A nanobody against a bacterial DUF192 domain

The binder covers a surface where strands from the two ends of the target chain lie together. Isoleucine, valine and leucine side chains give it a hydrophobic middle, and the bordering loops are rich in aspartate and glutamate. The target is a bacterial DUF192 domain-containing protein, possibly just one domain of it, and the binder is a nanobody (VHH).

Target sequence: MIITNSDRGTVLGEAIEVAVTAAQRVKGLLGRDCLADGQGLLFKGTSSLHTFFMQFPIDVVFMDKQGKVLKSARDVKPFKIVIAPFRSYYALELPVGSIDGSSTRVGDRVLFLEEDEPDSRIA

Starting nanobody: QVQLQESGGGLVQAGGSLRLSCAASGSILRRDIITWYRQAPGKQREWVATMYGRRQLFYASSVEGRFTLSRDNAKNTVYLQMNSLKPEDTAVYYCNLLRKGTQYWGQGTQVTVSS

Computed backbone of the complex, before any changes:
């Protein structure tokens, strides 16, 4: 999945993973040594996040169902809790520096670009 | 390296229509992200619409329902159909192509909507 900040004309990540199952949502980034540039983890139907037992810090972006940024948290260290804001639907975990590198601010519109099967191609 | 050229701008009365074209110098690939931006004098560049693949079309709230993206792969061209134009739509419109982390920009086409 590719995630972009349309208001800033920037890319948040090109290889974003989606936590779909309950097991994936509980595991999160546990057991990883890092996130490489362009990687990240997206949660849908959000709840607050924790970084307990993680081995590295992250950037976190919370968004509503339309992709509007509600809260950003930079350089979240291991062993922290980040509270999901009211009306949050998406939570995105990114490498440290991703918020600043994309110039992402609260109120920005984010797009979620999924790999899709070709539909009718004739216009 | 991709070169983009916008065309189809001009002067139109409020309520009128224009179709902008963004022609690419080579094939537009399935994973290319095509975005229209606009910039009025003295204002920041504003996002207008994004196309990813054929089915993923996104519009700014200010243009949704009035503007429509389409593409012609045989001509390596993306279109922005602009209907019910308003004076606040007056801007230079830019086409952007994002491919594997690299952005390519056209030179822009002027759209002027008179009241």
């Amino acid at each position: 999945m590719i995630i972009t900040n349309s208001d800033r004309g920037t890319v948040l990540g090109e290889a974003i993973e989606v936590a779909v199952t309950a097991a994936q949502r509980v595991k999160g980034l546990l057991g990883r040594d890092c996130l490489a540039d362009g990687q990240g983890l997206l949660f849908k139907g959000t709840s607050s996040l924790h970084t307990f037992f993680m081995q590295f810090p992250i950037d976190v972006v919370f968004m509503d169902k339309q992709g509007k940024v509600l809260k950003s948290a930079r350089d979240v260290k291991p062993f922290k809790i980040v509270i999901a804001p009211f009306r949050s639907y998406y939570a995105l975990e990114l490498p440290v520096g991703s918020i600043d590198g994309s110039s992402t601010r609260v109120g920005d519109r984010v797009l979620f670009l999924e790999e899709d099967e070709p539909d009718s191609r004739i216009a | 390296q991709v070169q983009l050229q916008e065309s189809g701008g001009g002067l139109v009365q409020a309520g009128g229509s224009l179709r902008l074209s963004c022609a690419a110098s080579g094939s537009i690939l399935r994973r290319d992200i095509i975005t229209w931006y606009r910039q009025a004098p003295g204002k920041q560049r504003e996002w207008v619409a994004t196309m990813y693949g054929r089915r993923q079309l996104f519009y700014a709230s200010s243009v949704e329902g009035r503007f429509t993206l389409s593409r012609d792969n045989a001509k390596n061209t993306v279109y922005l159909q602009m209907n019910s134009l308003k004076p606040e739509d007056t801007a230079v419109y830019y086409c952007n192509l994002l491919r594997k982390g690299t952005q390519y920009w056209g030179q822009g086409t002027q759209v002027t909507v008179s009241s």

Every structure and outcome here is computed, and no binding has been measured. Residues are numbered sequentially along each chain, not by an antibody scheme. In each round a script mutates the incumbent, the best nanobody so far, and the variant is compared with it.

The first round introduces Tyr52His + Phe58Leu in CDR2. Tyr52 rests against target Ile2 and Leu113, and Phe58 against target Leu111 and Leu113. The variant ranks far lower, and the model cannot place it reliably on the target. Two large rings over a hydrophobic patch have become smaller side chains, though this pair cannot show which loss matters.

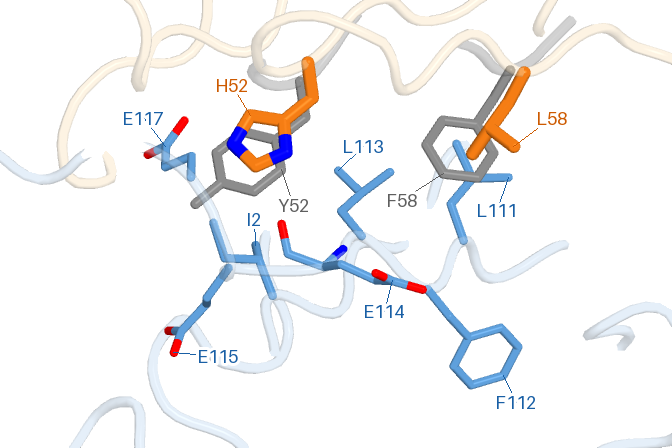
Tyr52His + Phe58Leu near target Ile2, Leu111 and Leu113, with old side chains gray, new ones orange and target residues blue. Dashes in these pictures mark polar contacts in a single prediction; the text counts only contacts that most of the models share.

Arg31Ser, in CDR1, replaces an arginine that forms a salt bridge with target Glu115. The calculation is essentially indifferent, and the incumbent stays. Serine finds no lasting partner, and binder Leu98 also loses contact with target Val11. The bridge may be worth little because water competes for charges at the edge of an interface.

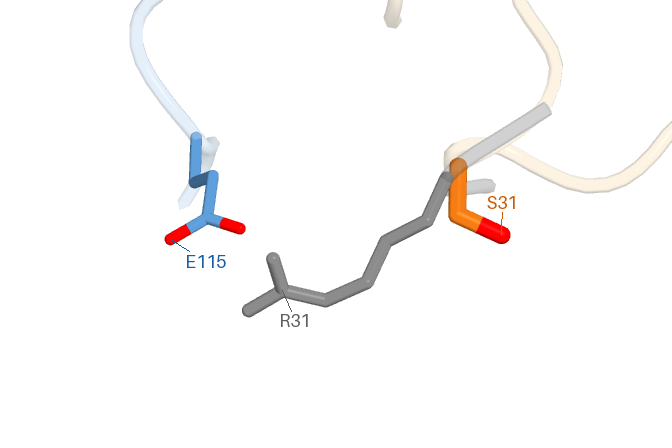
Arg31Ser beside target Glu115.

Ile33Arg changes a CDR1 residue that lies against target Ile2 and Leu113. It is computed to be strongly unfavorable. Arginine still reaches Leu113 but loses Ile2, and it probably pays for bringing a charge into nonpolar surroundings.

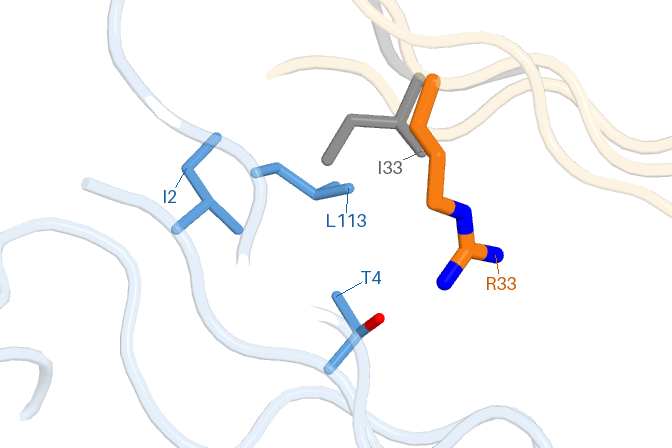
Ile33Arg with target Ile2, Thr4 and Leu113.

Thr50Glu alters a small CDR2 side chain in contact with target Leu111. By the model, the variant is much less likely to bind, and no dependable pose emerges. Glutamate is longer and charged, and a leucine offers nothing to replace the water it would have to shed.

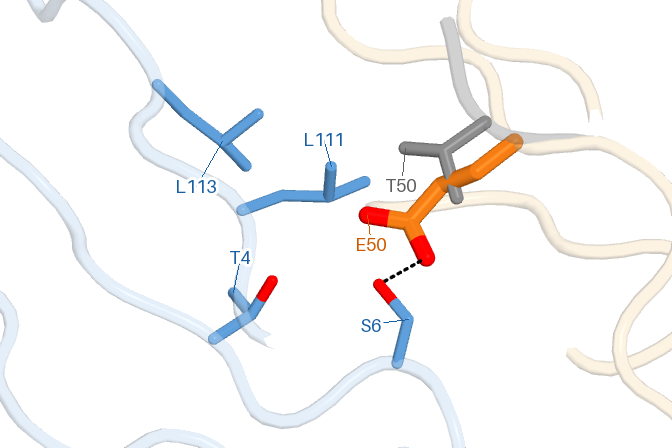
Thr50Glu with target Thr4, Ser6, Leu111 and Leu113.

Next comes Gln56Arg + Phe58Met. Gln56, in CDR2, leans on target Glu114 and hydrogen-bonds to its backbone, while Phe58 covers the two target leucines. The calculation heavily disfavors the pair and leaves its placement uncertain. Arginine might seem to suit an acidic neighbor, but any such effect cannot be separated from the loss of the ring at 58.

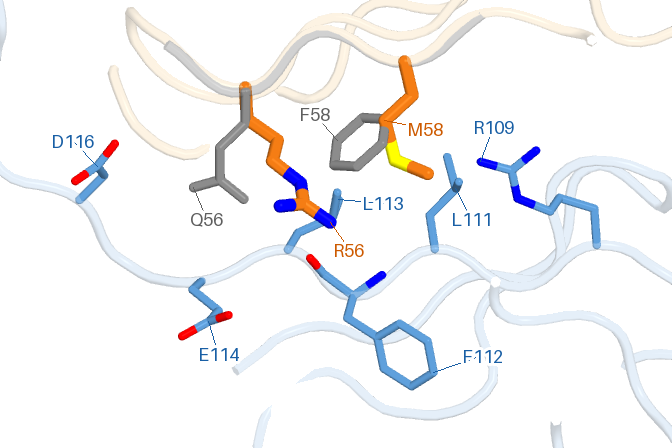
Gln56Arg + Phe58Met laid onto the earlier pose, near target Leu111, Leu113 and Glu114.

Tyr52Ile tests on its own the residue that meets target Ile2 and Leu113. The variant ranks far lower, with no convincing docked arrangement. Hydrophobicity alone is evidently not enough here; a short, branched side chain probably lacks the reach and flat face of the ring.

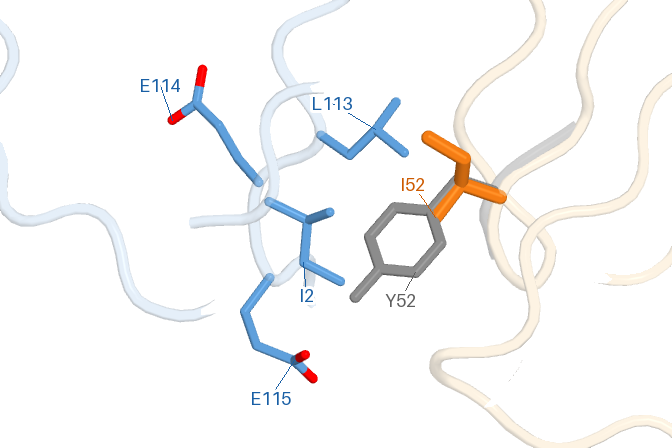
Tyr52Ile laid onto the earlier pose, near target Ile2 and Leu113.

Tyr52Leu + Gln56Ile replaces that same ring along with the glutamine bonded to the backbone of target Glu114. The combination is computed to be highly unfavorable, and its contacts cannot be assigned. Isoleucine has no side-chain group for hydrogen bonding and leucine is not aromatic, so either mutation could be responsible.

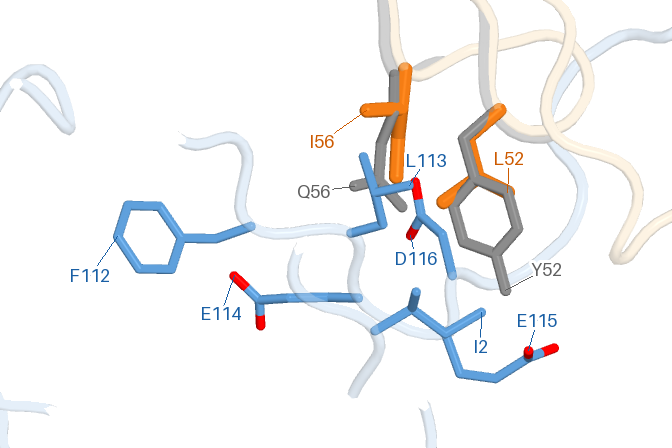
Gln56Ile + Tyr52Leu laid onto the earlier pose, near target Ile2, Leu113 and Glu114.

Tyr59Leu concerns a CDR2 residue that only grazes target Arg109. The variant ranks lower, though less drastically than the previous one. Leucine makes no persistent contact, while binder Tyr52 gains one with target Glu114. These contacts do not explain the decline; the tyrosine may help support the nanobody's own structure.

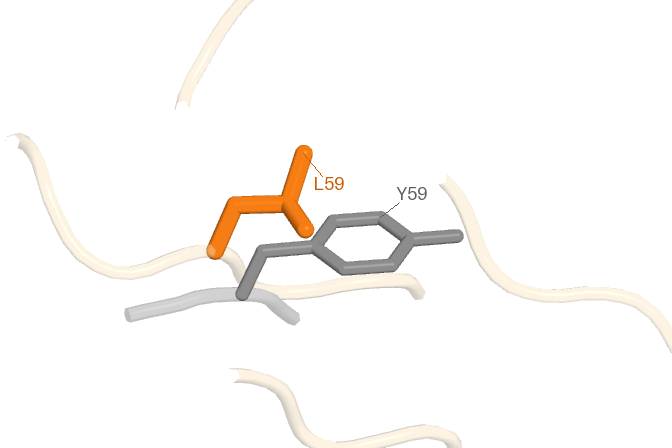
Tyr59Leu, with no target residue close enough to be drawn.

Phe58Leu now appears alone, exchanging the ring that spans target Leu111 and Leu113. The model finds this variant much less likely to bind and settles on no trustworthy pose. This mutation is thus enough to account for the first round, leaving the effect of His52 unknown. Leucine presumably covers too little of the patch.

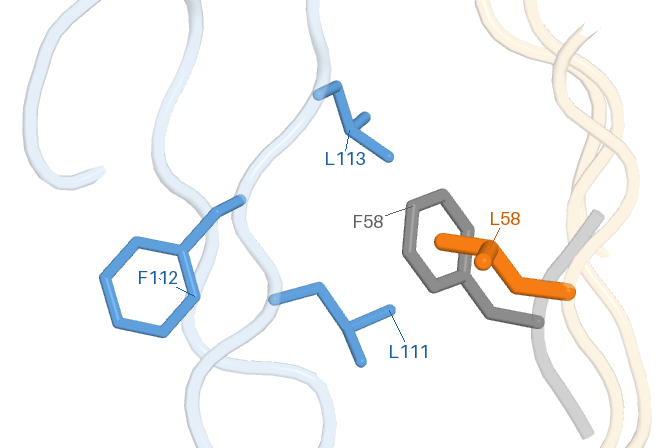
Phe58Leu with target Leu111, Phe112 and Leu113.

Lys100Arg, in CDR3, swaps a residue that brushes target Glu14. It ranks about level with the incumbent, which is retained. The arginine holds no steady contact, suggesting that a positive charge here is poorly placed to use the nearby acid.

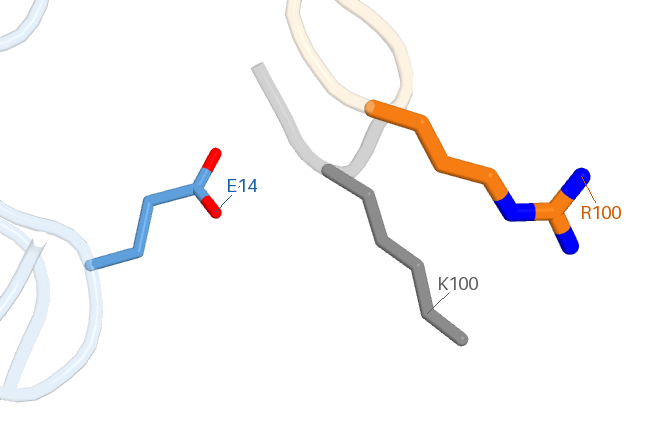
Lys100Arg near target Glu14.

Phe58Arg returns to the ring over target Leu111 and Leu113. It is strongly disfavored by the calculation, and the complex becomes ill-defined. Arginine is large and has a flat tip, but that tip is charged. Taken with the leucine result, this suggests that the site needs both breadth and a nonpolar surface.

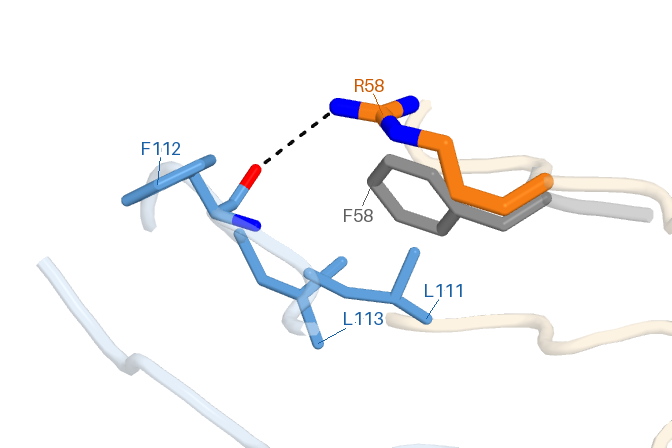
Phe58Arg with target Leu111, Phe112 and Leu113.

Arg30Asn changes a CDR1 residue in fleeting contact with target Asp116 and Pro118. The computed outcome is neutral, and the mutation is not kept. Asparagine just skims target Ser120, and binder Tyr52 picks up target Glu114. One marginal contact near the target's tail seems to be as good as another.

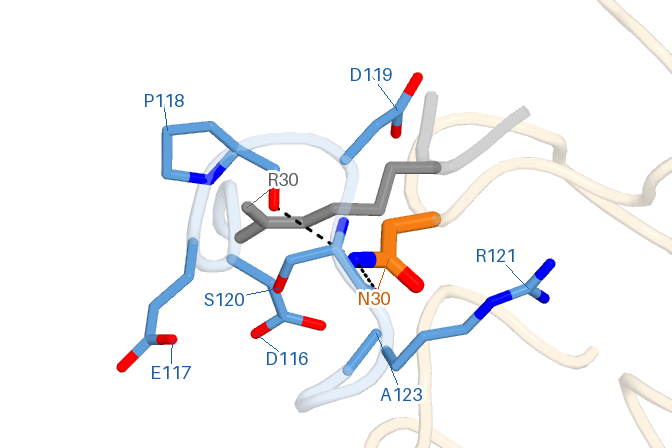
Arg30Asn near the target's tail, including Asp116, Pro118 and Ser120.

Arg30Ser + Phe58Leu combines a change at that lightly engaged position with replacement of the ring on the target leucines. The variant ranks far lower and cannot be positioned with confidence. Phe58Leu does the same by itself, so little can be learned about the serine.

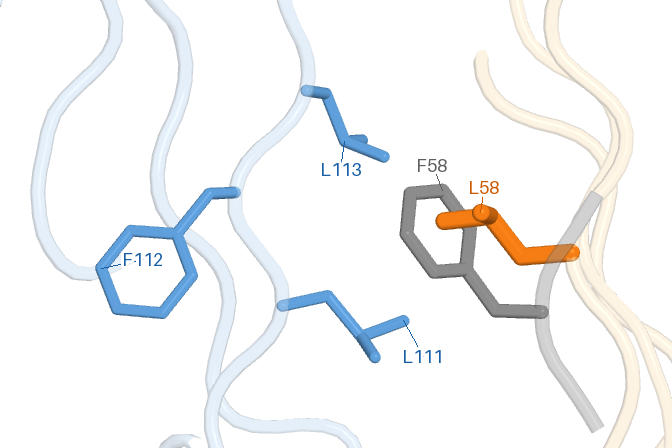
Phe58Leu with target Leu111, Phe112 and Leu113.

Tyr52Phe removes only the hydroxyl from the ring lying on target Ile2 and Leu113. It is computed to be favorable, and the variant becomes the incumbent, so later rounds carry Phe52. Phenylalanine keeps both contacts and adds one with target Glu115. A plausible reading is that the ring does the packing, while the hydroxyl costs more to desolvate than it returns.

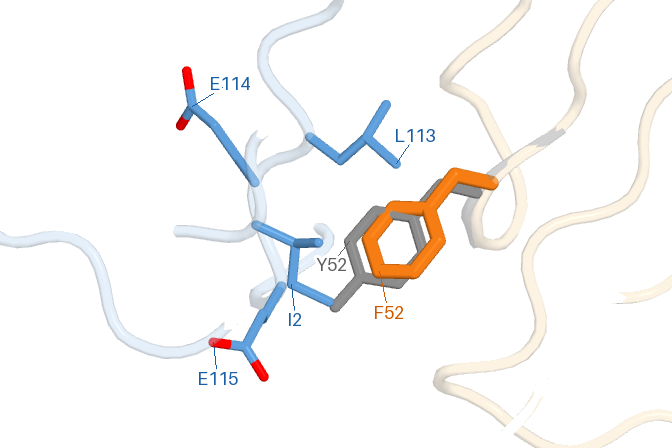
Tyr52Phe with target Ile2, Leu113, Glu114 and Glu115.

Gly53Glu adds a side chain at the next CDR2 position, which has no regular contact with the target. By the model, binding becomes far less likely, and no pose is well supported. The loop may need the backbone freedom or small size of glycine. Repulsion from the target's acidic stretch could add to the cost.

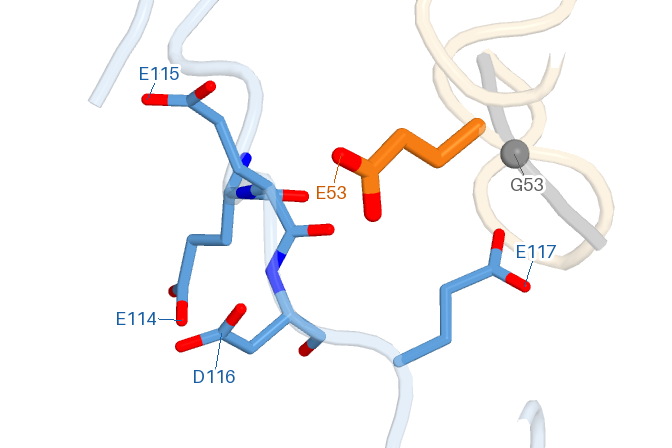
Gly53Glu laid onto the earlier pose, near target Glu114, Glu115, Asp116 and Glu117.

Gly53Val puts an uncharged, branched side chain at the same noncontacting position. It too ranks far lower, again without a reliable pose. Charge therefore cannot be the whole explanation, and crowding or a strained loop would fit both substitutions.

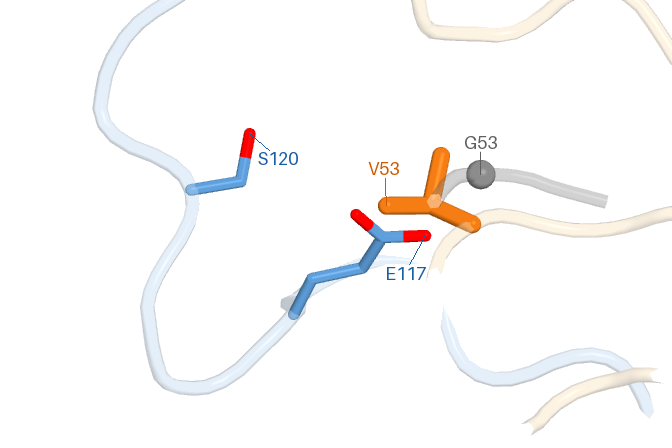
Gly53Val laid onto the earlier pose, near target Glu117 and Ser120.

Phe52Gly strips away the side chain touching target Ile2, Leu113 and Glu115. The calculation strongly disfavors it. Glycine hardly reaches Leu113, and the nanobody shifts. Binder Ile33 meets target Ile2, Gln56 bonds to the backbone of target Phe112, and the Gly101 backbone bonds to target Glu14. Meanwhile Arg31 loses its bridge to target Glu115, and framework Tyr37 its bond to the backbone of target Ser6. The new contacts apparently cannot make up for the missing ring.

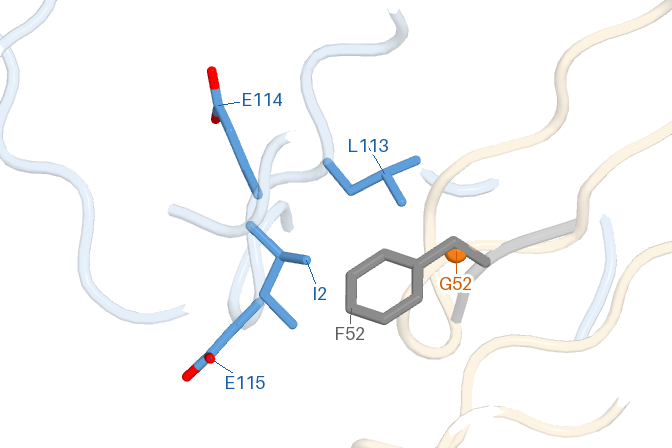
Phe52Gly with target Ile2, Leu113, Glu114 and Glu115.

Gly101Arg places a long, charged side chain on a CDR3 position that only just touches target Glu14. The variant is more likely to bind, by the model, and takes over as incumbent with Phe52 and Arg101. The arginine lies along target Val11 and forms a salt bridge with Glu14, while binder Gln103 gains packing against target Gly9. Both parts of the arginine seem useful, its hydrocarbon stem on the valine and its charge on the acid.

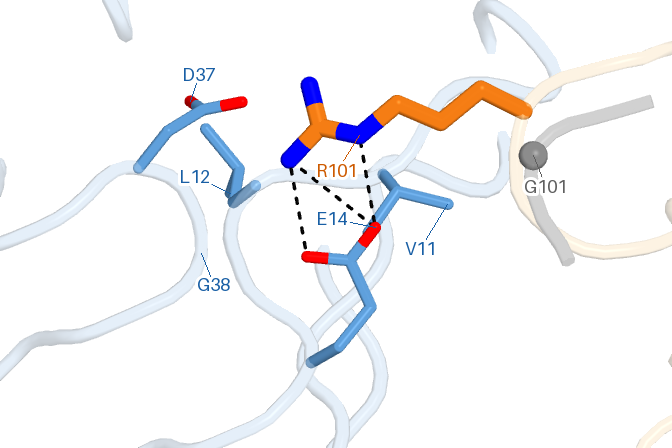
Gly101Arg with target Val11, Glu14 and Asp37.

Lys100Gly + Gln103Asn shortens two CDR3 residues. Lys100 at this stage grazes target Val11, and Gln103 sits against target Gly9 and hydrogen-bonds to the backbones of target Arg8 and Gly9. The pair ranks higher and is adopted. Gly100 still brushes Val11, Asn103 keeps only the bond to Gly9, and binder Phe52 adds contact with target Glu114. The contacts give no clear reason for the gain. The loop may settle more easily, but neither mutation can be credited alone.

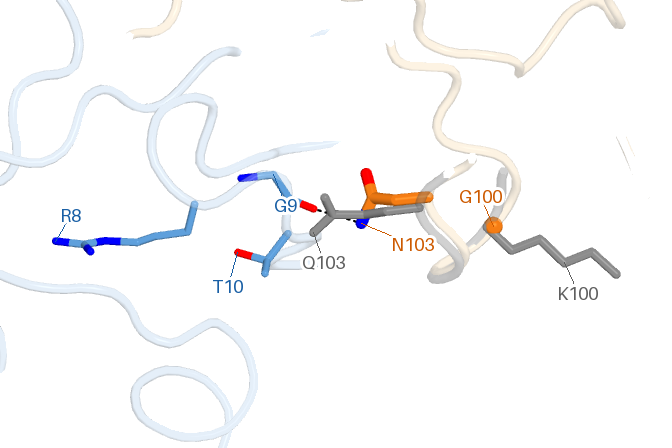
Gln103Asn + Lys100Gly, with target Arg8, Gly9 and Thr10.

The best design overall carries Tyr52Phe + Lys100Gly + Gly101Arg + Gln103Asn. It ranks far higher than the starting nanobody, and its interface is predicted with confidence.

Final nanobody: QVQLQESGGGLVQAGGSLRLSCAASGSILRRDIITWYRQAPGKQREWVATMFGRRQLFYASSVEGRFTLSRDNAKNTVYLQMNSLKPEDTAVYYCNLLRGRTNYWGQGTQVTVSS

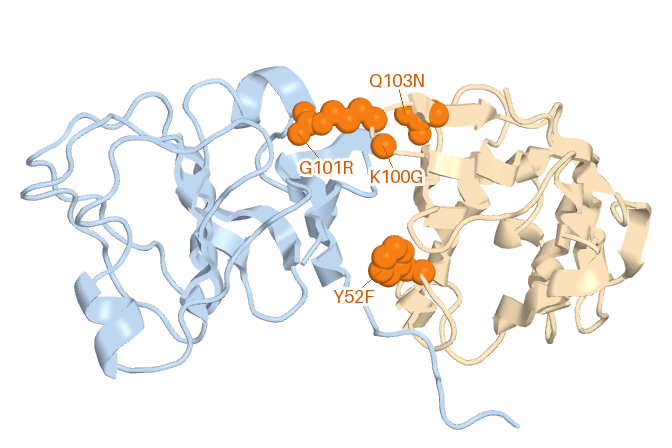
The final complex, with the target pale blue, the binder pale orange and the side chains that differ from the start as orange spheres.

The predictions favor, above all, close nonpolar cover for target Ile2, Leu111 and Leu113. Binder positions 52 and 58 carry this cover and do best with phenylalanine among the residues tried. Ile33 and Thr50 add compact, uncharged contacts beside them. Framework Trp47, never mutated, lies on target Ser6, Arg109 and Leu111.

Around this center, the calculation favors arginine at binder position 101, which in the final model rests on target Val11 and bridges to both Glu14 and Asp37. Binder Tyr37, Gln56 and Asn103 hydrogen-bond to the target backbone at Ser6, Glu114 and Gly9, respectively, though their separate worth is untested. Gly100 and Asn103 are favored as a pair, and the arginines at 30 and 31 appear replaceable.

The changes to avoid, according to the predictions, are charge at binder positions 33, 50 or 58, loss of the ring at 52 or 58, leucine in place of Tyr59, and added bulk at Gly53.